The target is methylated-DNA--protein-cysteine methyltransferase from Chloroflexota.

Target sequence: MKISVTRVSATPLGPVWVAVGEKGLLAVHTHGEQDAFLGDLQRRFPQAEIAWDTPPALAAGRQIQEYLSGEREQFDIPIDWSVLTPFQRAVLQQTFAIPRGETRTYGEIAAAVGKPRAARAVGRAQATNPMPIVIPCHRVVARDGSLHGYGGFNGLETKAWLLRLEGALE

Starting nanobody, numbered sequentially along the chain: EVQLVESGGGLVQPGGSLTLSCAASGFTFSRSMMAWYRQAPGKKRELVAAINRRGIPLYMDSVKGRFTISRDNAKNSVYLQMNSLRAEDTAVYYCARFSTGDYDEISWGQGTLVTVSS

All structures and binding outcomes here are computed predictions, not measurements.

## Mutant 1: I56L/P57F

What is the expected binding outcome of I56L/P57F relative to the starting nanobody?

Result: Likely severely impaired, so the start remains the running best. In the binder's CDR2, I56 rests against target R164 and L165 and makes a backbone hydrogen bond to W161, a target residue that binder P57 only grazes. The mutant cannot be placed reliably on the target, and neither swap can be blamed alone.

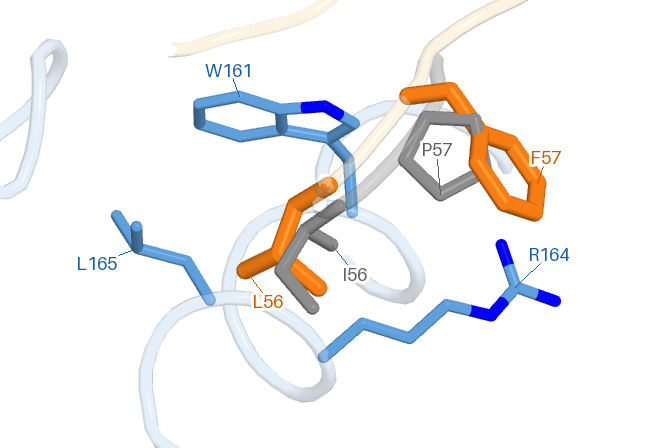
I56L/P57F near target W161, R164 and L165, with old side chains gray, new ones orange and target residues blue. Here and below, any dashes link polar atoms that lie close in one sampled model; the discussion ignores those that don't recur across predictions.

## Mutant 2: A50Y/I106L

A50Y/I106L: keep or toss, binding-wise?

Result: Toss; predicted binding worsens sharply. Binder A50 in CDR2 sits against target P12, and binder I106 in CDR3 against target A10. No convincing bound arrangement emerges after the swaps. Tyrosine may be too large for alanine's space, though its effect is not isolated.

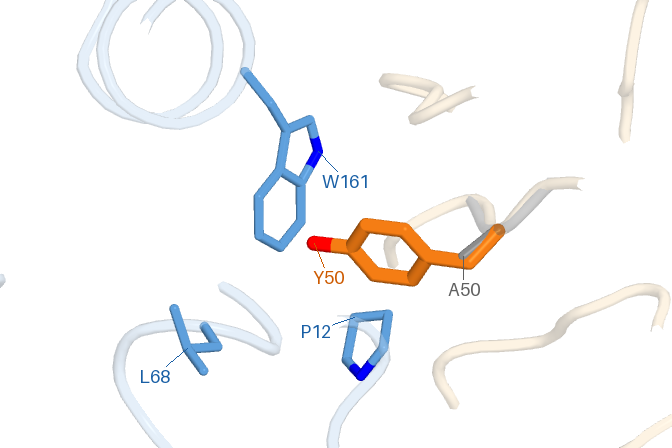
A50Y laid onto the earlier design's pose, beside target P12, L68 and W161.

## Mutant 3: R53E

Could you tell me whether R53E loses or gains affinity relative to the running best?

Result: It is predicted to lose a great deal. Binder R53 in CDR2 lies along target S69, G70 and E71, with a backbone-to-backbone hydrogen bond to S69. The mutant's placement is uncertain, plausibly because glutamate brings a negative charge next to target E71.

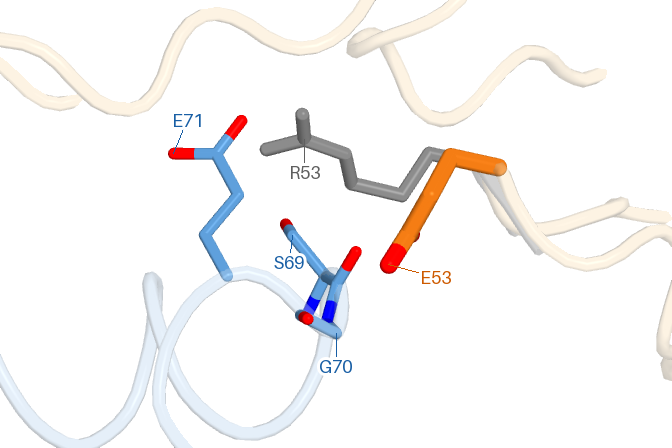
R53E beside target S69, G70 and E71.

## Mutant 4: F98Y/S99G

Does F98Y/S99G raise, lower or preserve binding to the target?

Result: It raises predicted binding and becomes the running best. In CDR3, Y98 covers target A10, T11 and P12 just as phenylalanine does. Binder S99 only brushes target A10 and Q65, whereas G99 makes a backbone hydrogen bond to Q65. Binder G101 gains one too, while binder D104 loses a hydrogen bond to target S9. Glycine may help the loop settle against the helix carrying Q65, but this mutant cannot separate the two swaps.

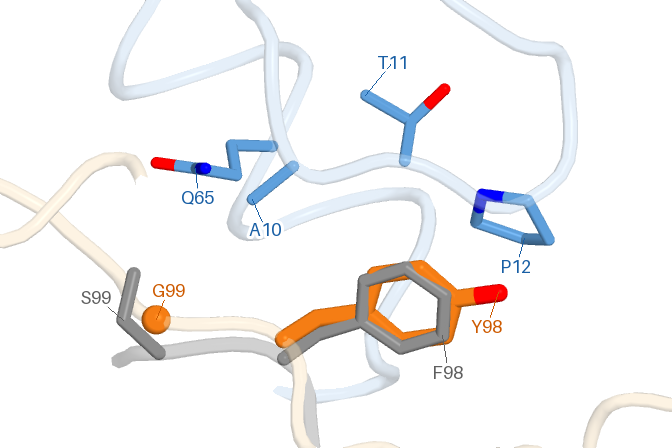
F98Y/S99G with target A10, T11, P12 and Q65.

## Mutant 5: T100N

How is T100N expected to bind relative to the running best?

Result: Likely comparably, and the swap is not carried forward. Binder T100 leans on target Q65, while asparagine hardly reaches it. That side-chain contact seems to contribute little.

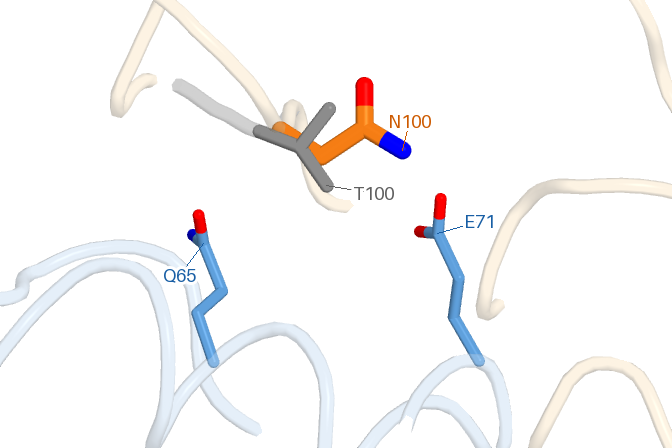
T100N near target Q65 and E71.

## Mutant 6: G99S/D104S

G99S/D104S: keep or toss?

Result: Either; predicted binding is about the same, so the running best stands. Binder S99 retains the backbone hydrogen bond to target Q65. Binder D104 contacts target V8 and S9 and hydrogen-bonds to Q65 and the backbone of S9 and A10, whereas serine only skims these residues. Binder D102 gains a salt bridge with target R62, which may offset the loss.

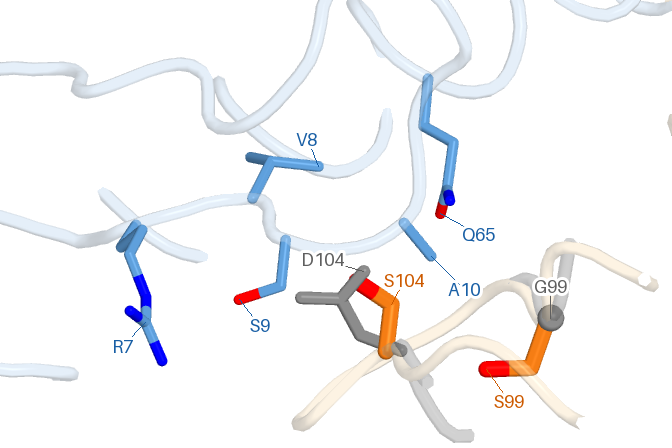
G99S/D104S with target V8, S9, A10 and Q65.

## Mutant 7: D104L

Does D104L lose or gain affinity against the running best?

Result: It loses heavily in predicted affinity. Leucine gives up the binder aspartate's hydrogen bonds to target S9, A10 and Q65, leaving only glancing contact with the last two. A branched, nonpolar side chain probably fits poorly among these polar groups.

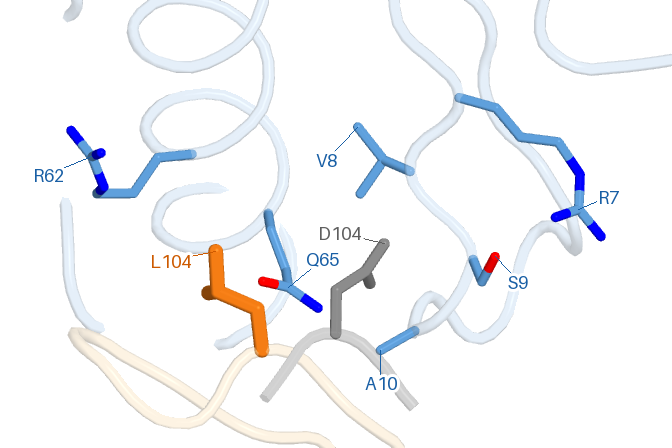
D104L beside target V8, S9, A10 and Q65.

## Mutant 8: G99P

Is binding raised, lowered or preserved by G99P?

Result: Predicted binding is greatly lowered. Proline keeps the backbone hydrogen bond to target Q65 and adds contact with target A10. However, binder G101 loses its bond to Q65, and binder D104 comes away from target V8. Proline's rigid ring may distort CDR3 enough to outweigh the added packing.

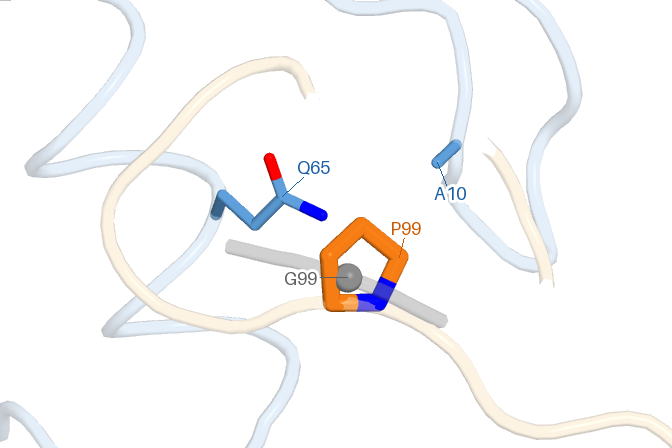
G99P with target A10 and Q65.

## Mutant 9: I56M

What binding outcome is expected for I56M relative to the running best?

Result: Likely impaired. Binder I56 touches both R164 and L165 on a target helix, while methionine holds only R164. Binder M33 also loses contact with target L68. The compact, branched isoleucine appears to fit here better than a longer, flexible chain.

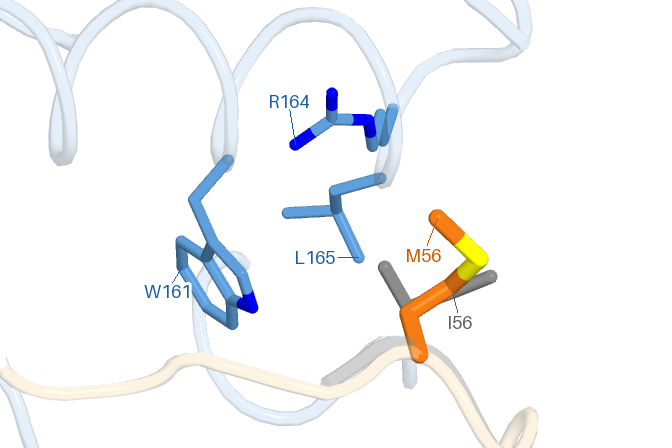
I56M against target W161, R164 and L165.

## Mutant 10: I56Y

For binding, is I56Y one to keep or toss?

Result: Toss; modelled binding is far worse. Tyrosine retains contact with target L165 but loses R164. Like methionine, it reaches only one of isoleucine's two partners, suggesting that shape matters more than size at this binder position.

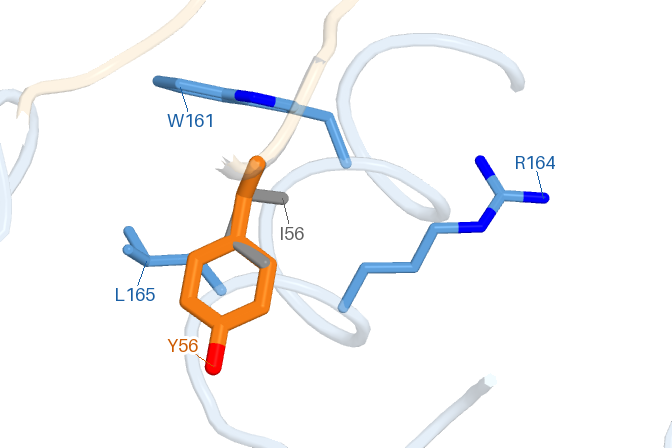
I56Y against target W161, R164 and L165.

## Mutant 11: R53H/E105I

Could you say whether R53H/E105I loses or gains affinity relative to the running best?

Result: A large loss is predicted, with no dependable model of the complex. Before the swaps, binder R53 lines the target's S69 to E71 stretch, and binder E105 scarcely meets target A10. Losing the arginine is a reasonable suspect given R53E, but E105I may contribute.

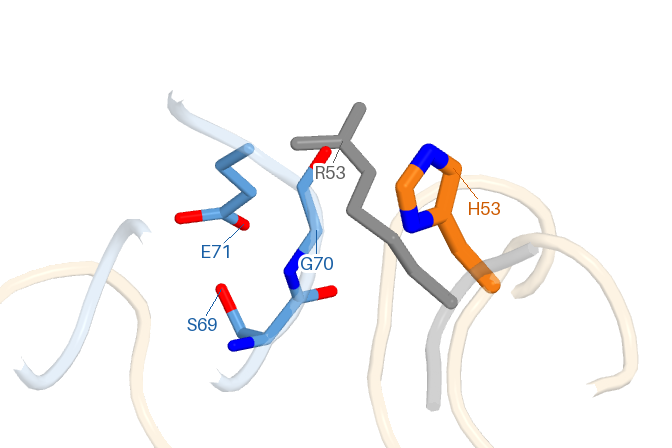
R53H beside target S69, G70 and E71.

## Mutant 12: M33Y/I56M

Does M33Y/I56M raise, lower or preserve binding?

Result: It lowers predicted binding drastically. Binder M33 in CDR1 nestles among target P12, L68, S69 and W161, while binder I56 meets target R164 and L165. The mutant finds no reliable placement. I56M alone is a milder setback, so a rigid tyrosine ring at position 33 probably adds to the harm by crowding its neighbours.

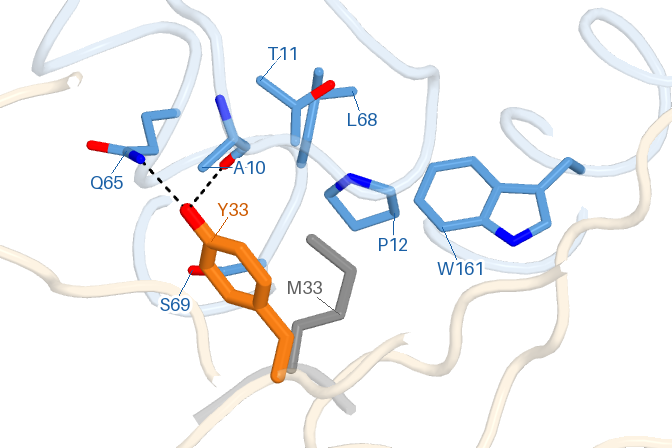
M33Y among target P12, L68, S69 and W161.

## Mutant 13: L58Q

What is the expected effect of binder L58Q relative to the running best?

Result: Binding is likely much impaired. This CDR2 leucine fits against target P12, E157 and W161, and with glutamine the bound position becomes uncertain. A polar amide is presumably a poor partner for the proline and tryptophan rings.

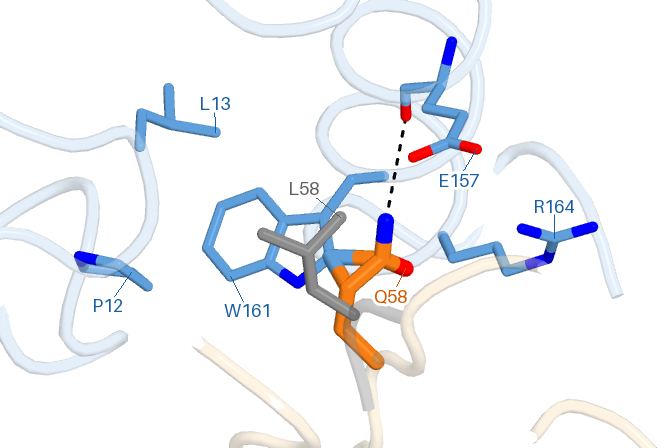
Binder L58Q near target P12, E157 and W161.

## Mutant 14: Y98S

Y98S: keep or toss, as far as binding goes?

Result: Toss; computed binding worsens greatly. Binder Y98 spans target A10, T11 and P12. Serine retains only A10 and adds a hydrogen bond to the backbone of target S9. The nanobody shifts, and its L47, R53 and I56 lose contact with target P12, G70 and R164, respectively. The aromatic ring seems to help seat the whole binder.

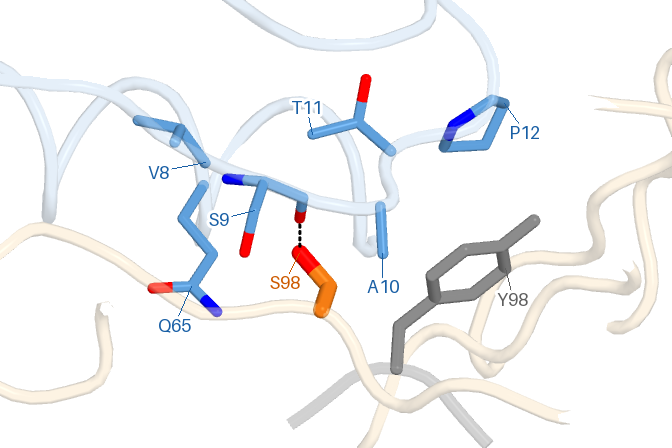
Y98S with target S9, A10, T11 and P12.

## Mutant 15: D104S

Does D104S alone lose or gain affinity relative to the running best?

Result: It gains predicted affinity and becomes the running best. Serine keeps a hydrogen bond to target Q65 while giving up aspartate's contacts with target V8, S9 and A10. Binder D102 now touches target L58 and forms a salt bridge with target R62, and binder I56 gains packing against target W161. A small polar residue may let CDR3 sit better along the helix. Mutant 6 differs from this one only by having serine at 99 and shows no gain, which points to a benefit from G99.

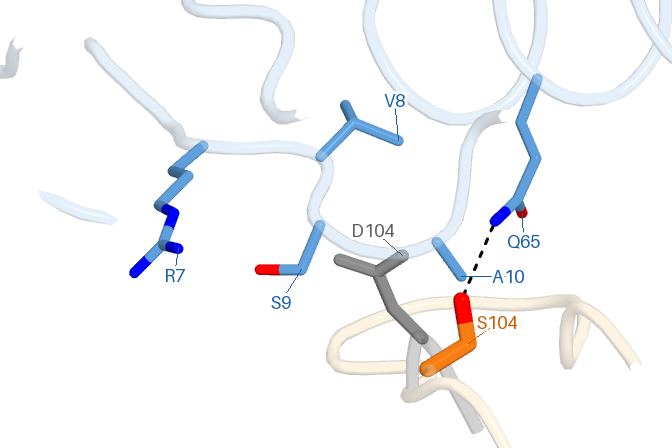
D104S beside target V8, S9, A10 and Q65.

## Mutant 16: G101S/D102Y

Does G101S/D102Y raise, lower or preserve binding to the target?

Result: It lowers modelled binding steeply. Binder S101 lacks glycine's backbone hydrogen bond to target Q65. Binder Y102 still touches target L58 but loses the packing and salt bridge with target R62. Binder Y103 also leaves target D53, and binder S104 loses its bond to Q65. Either swap could be unsettling the loop.

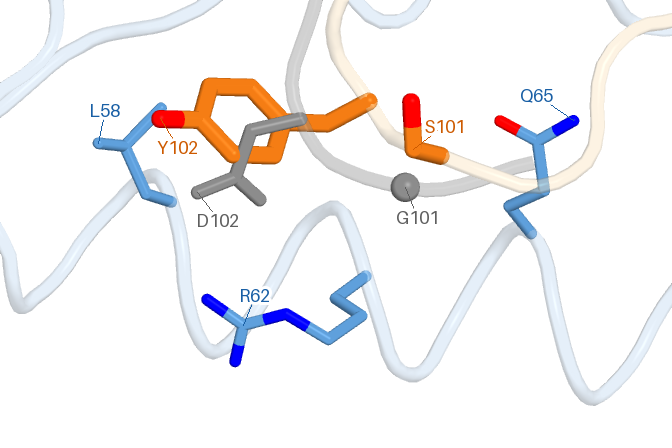
G101S/D102Y with target L58, R62 and Q65.

## Mutant 17: R54N/G101S

How is R54N/G101S expected to fare against the running best?

Result: Binding is likely impaired. Binder R54 hydrogen-bonds to the backbone of target G70 and forms a salt bridge with target E73, though it lies near the target's positive R100. Asparagine merely grazes G70. Binder positions 101 and 104 again lose their bonds to target Q65, binder D102 leaves target L58, and binder Y103 trades target D53 for R62. The losses shared with mutant 16 implicate G101S, although it is never tested alone.

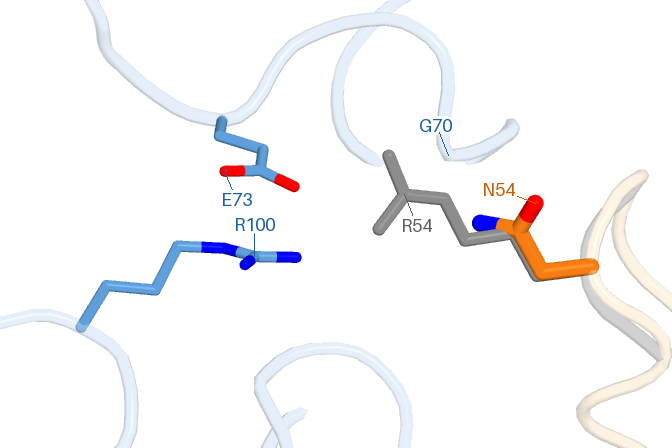
R54N near target G70, E73 and R100.

## Which design is best overall?

Mutant 15 carries F98Y/S99G/D104S and is predicted to bind far better than the start, with a confidently modelled interface.

Final sequence: EVQLVESGGGLVQPGGSLTLSCAASGFTFSRSMMAWYRQAPGKKRELVAAINRRGIPLYMDSVKGRFTISRDNAKNSVYLQMNSLRAEDTAVYYCARYGTGDYSEISWGQGTLVTVSS

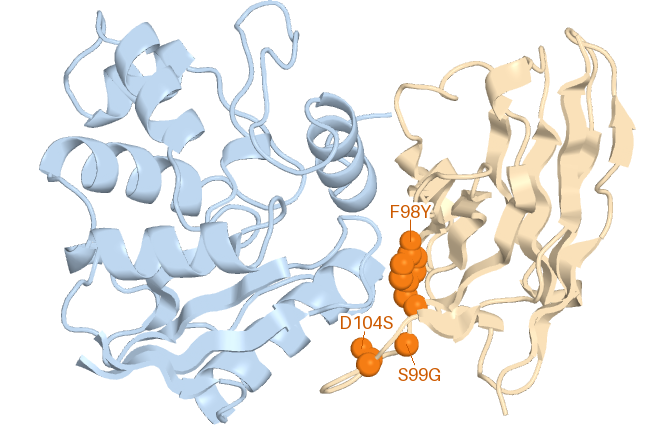
The final complex, with the target pale blue, the binder pale orange and the F98Y/S99G/D104S positions as orange spheres.

## What does this target want from a binder?

The predictions favor closely fitting nonpolar side chains around target P12 and W161: binder M33, A50, I56 and L58, with an aromatic ring at binder 98 across target A10 to P12. Beside the target's acidic E71 and E73, they favor the binder's arginines at 53 and 54, with firmer evidence for 53.

In CDR3, they favor glycines at 99 and 101 and a small polar serine at 104, all hydrogen-bonding to target Q65, plus aspartate at 102 facing target R62. Binder position 100 accepts threonine or asparagine.

Single swaps in the binder argue against glutamate at 53, larger residues at 56, a polar amide at 58, losing the ring at 98, proline at 99 and leucine at 104. Tyrosine at 33, 50 or 102 and serine at 101 also look unfavorable, though only on the evidence of paired swaps.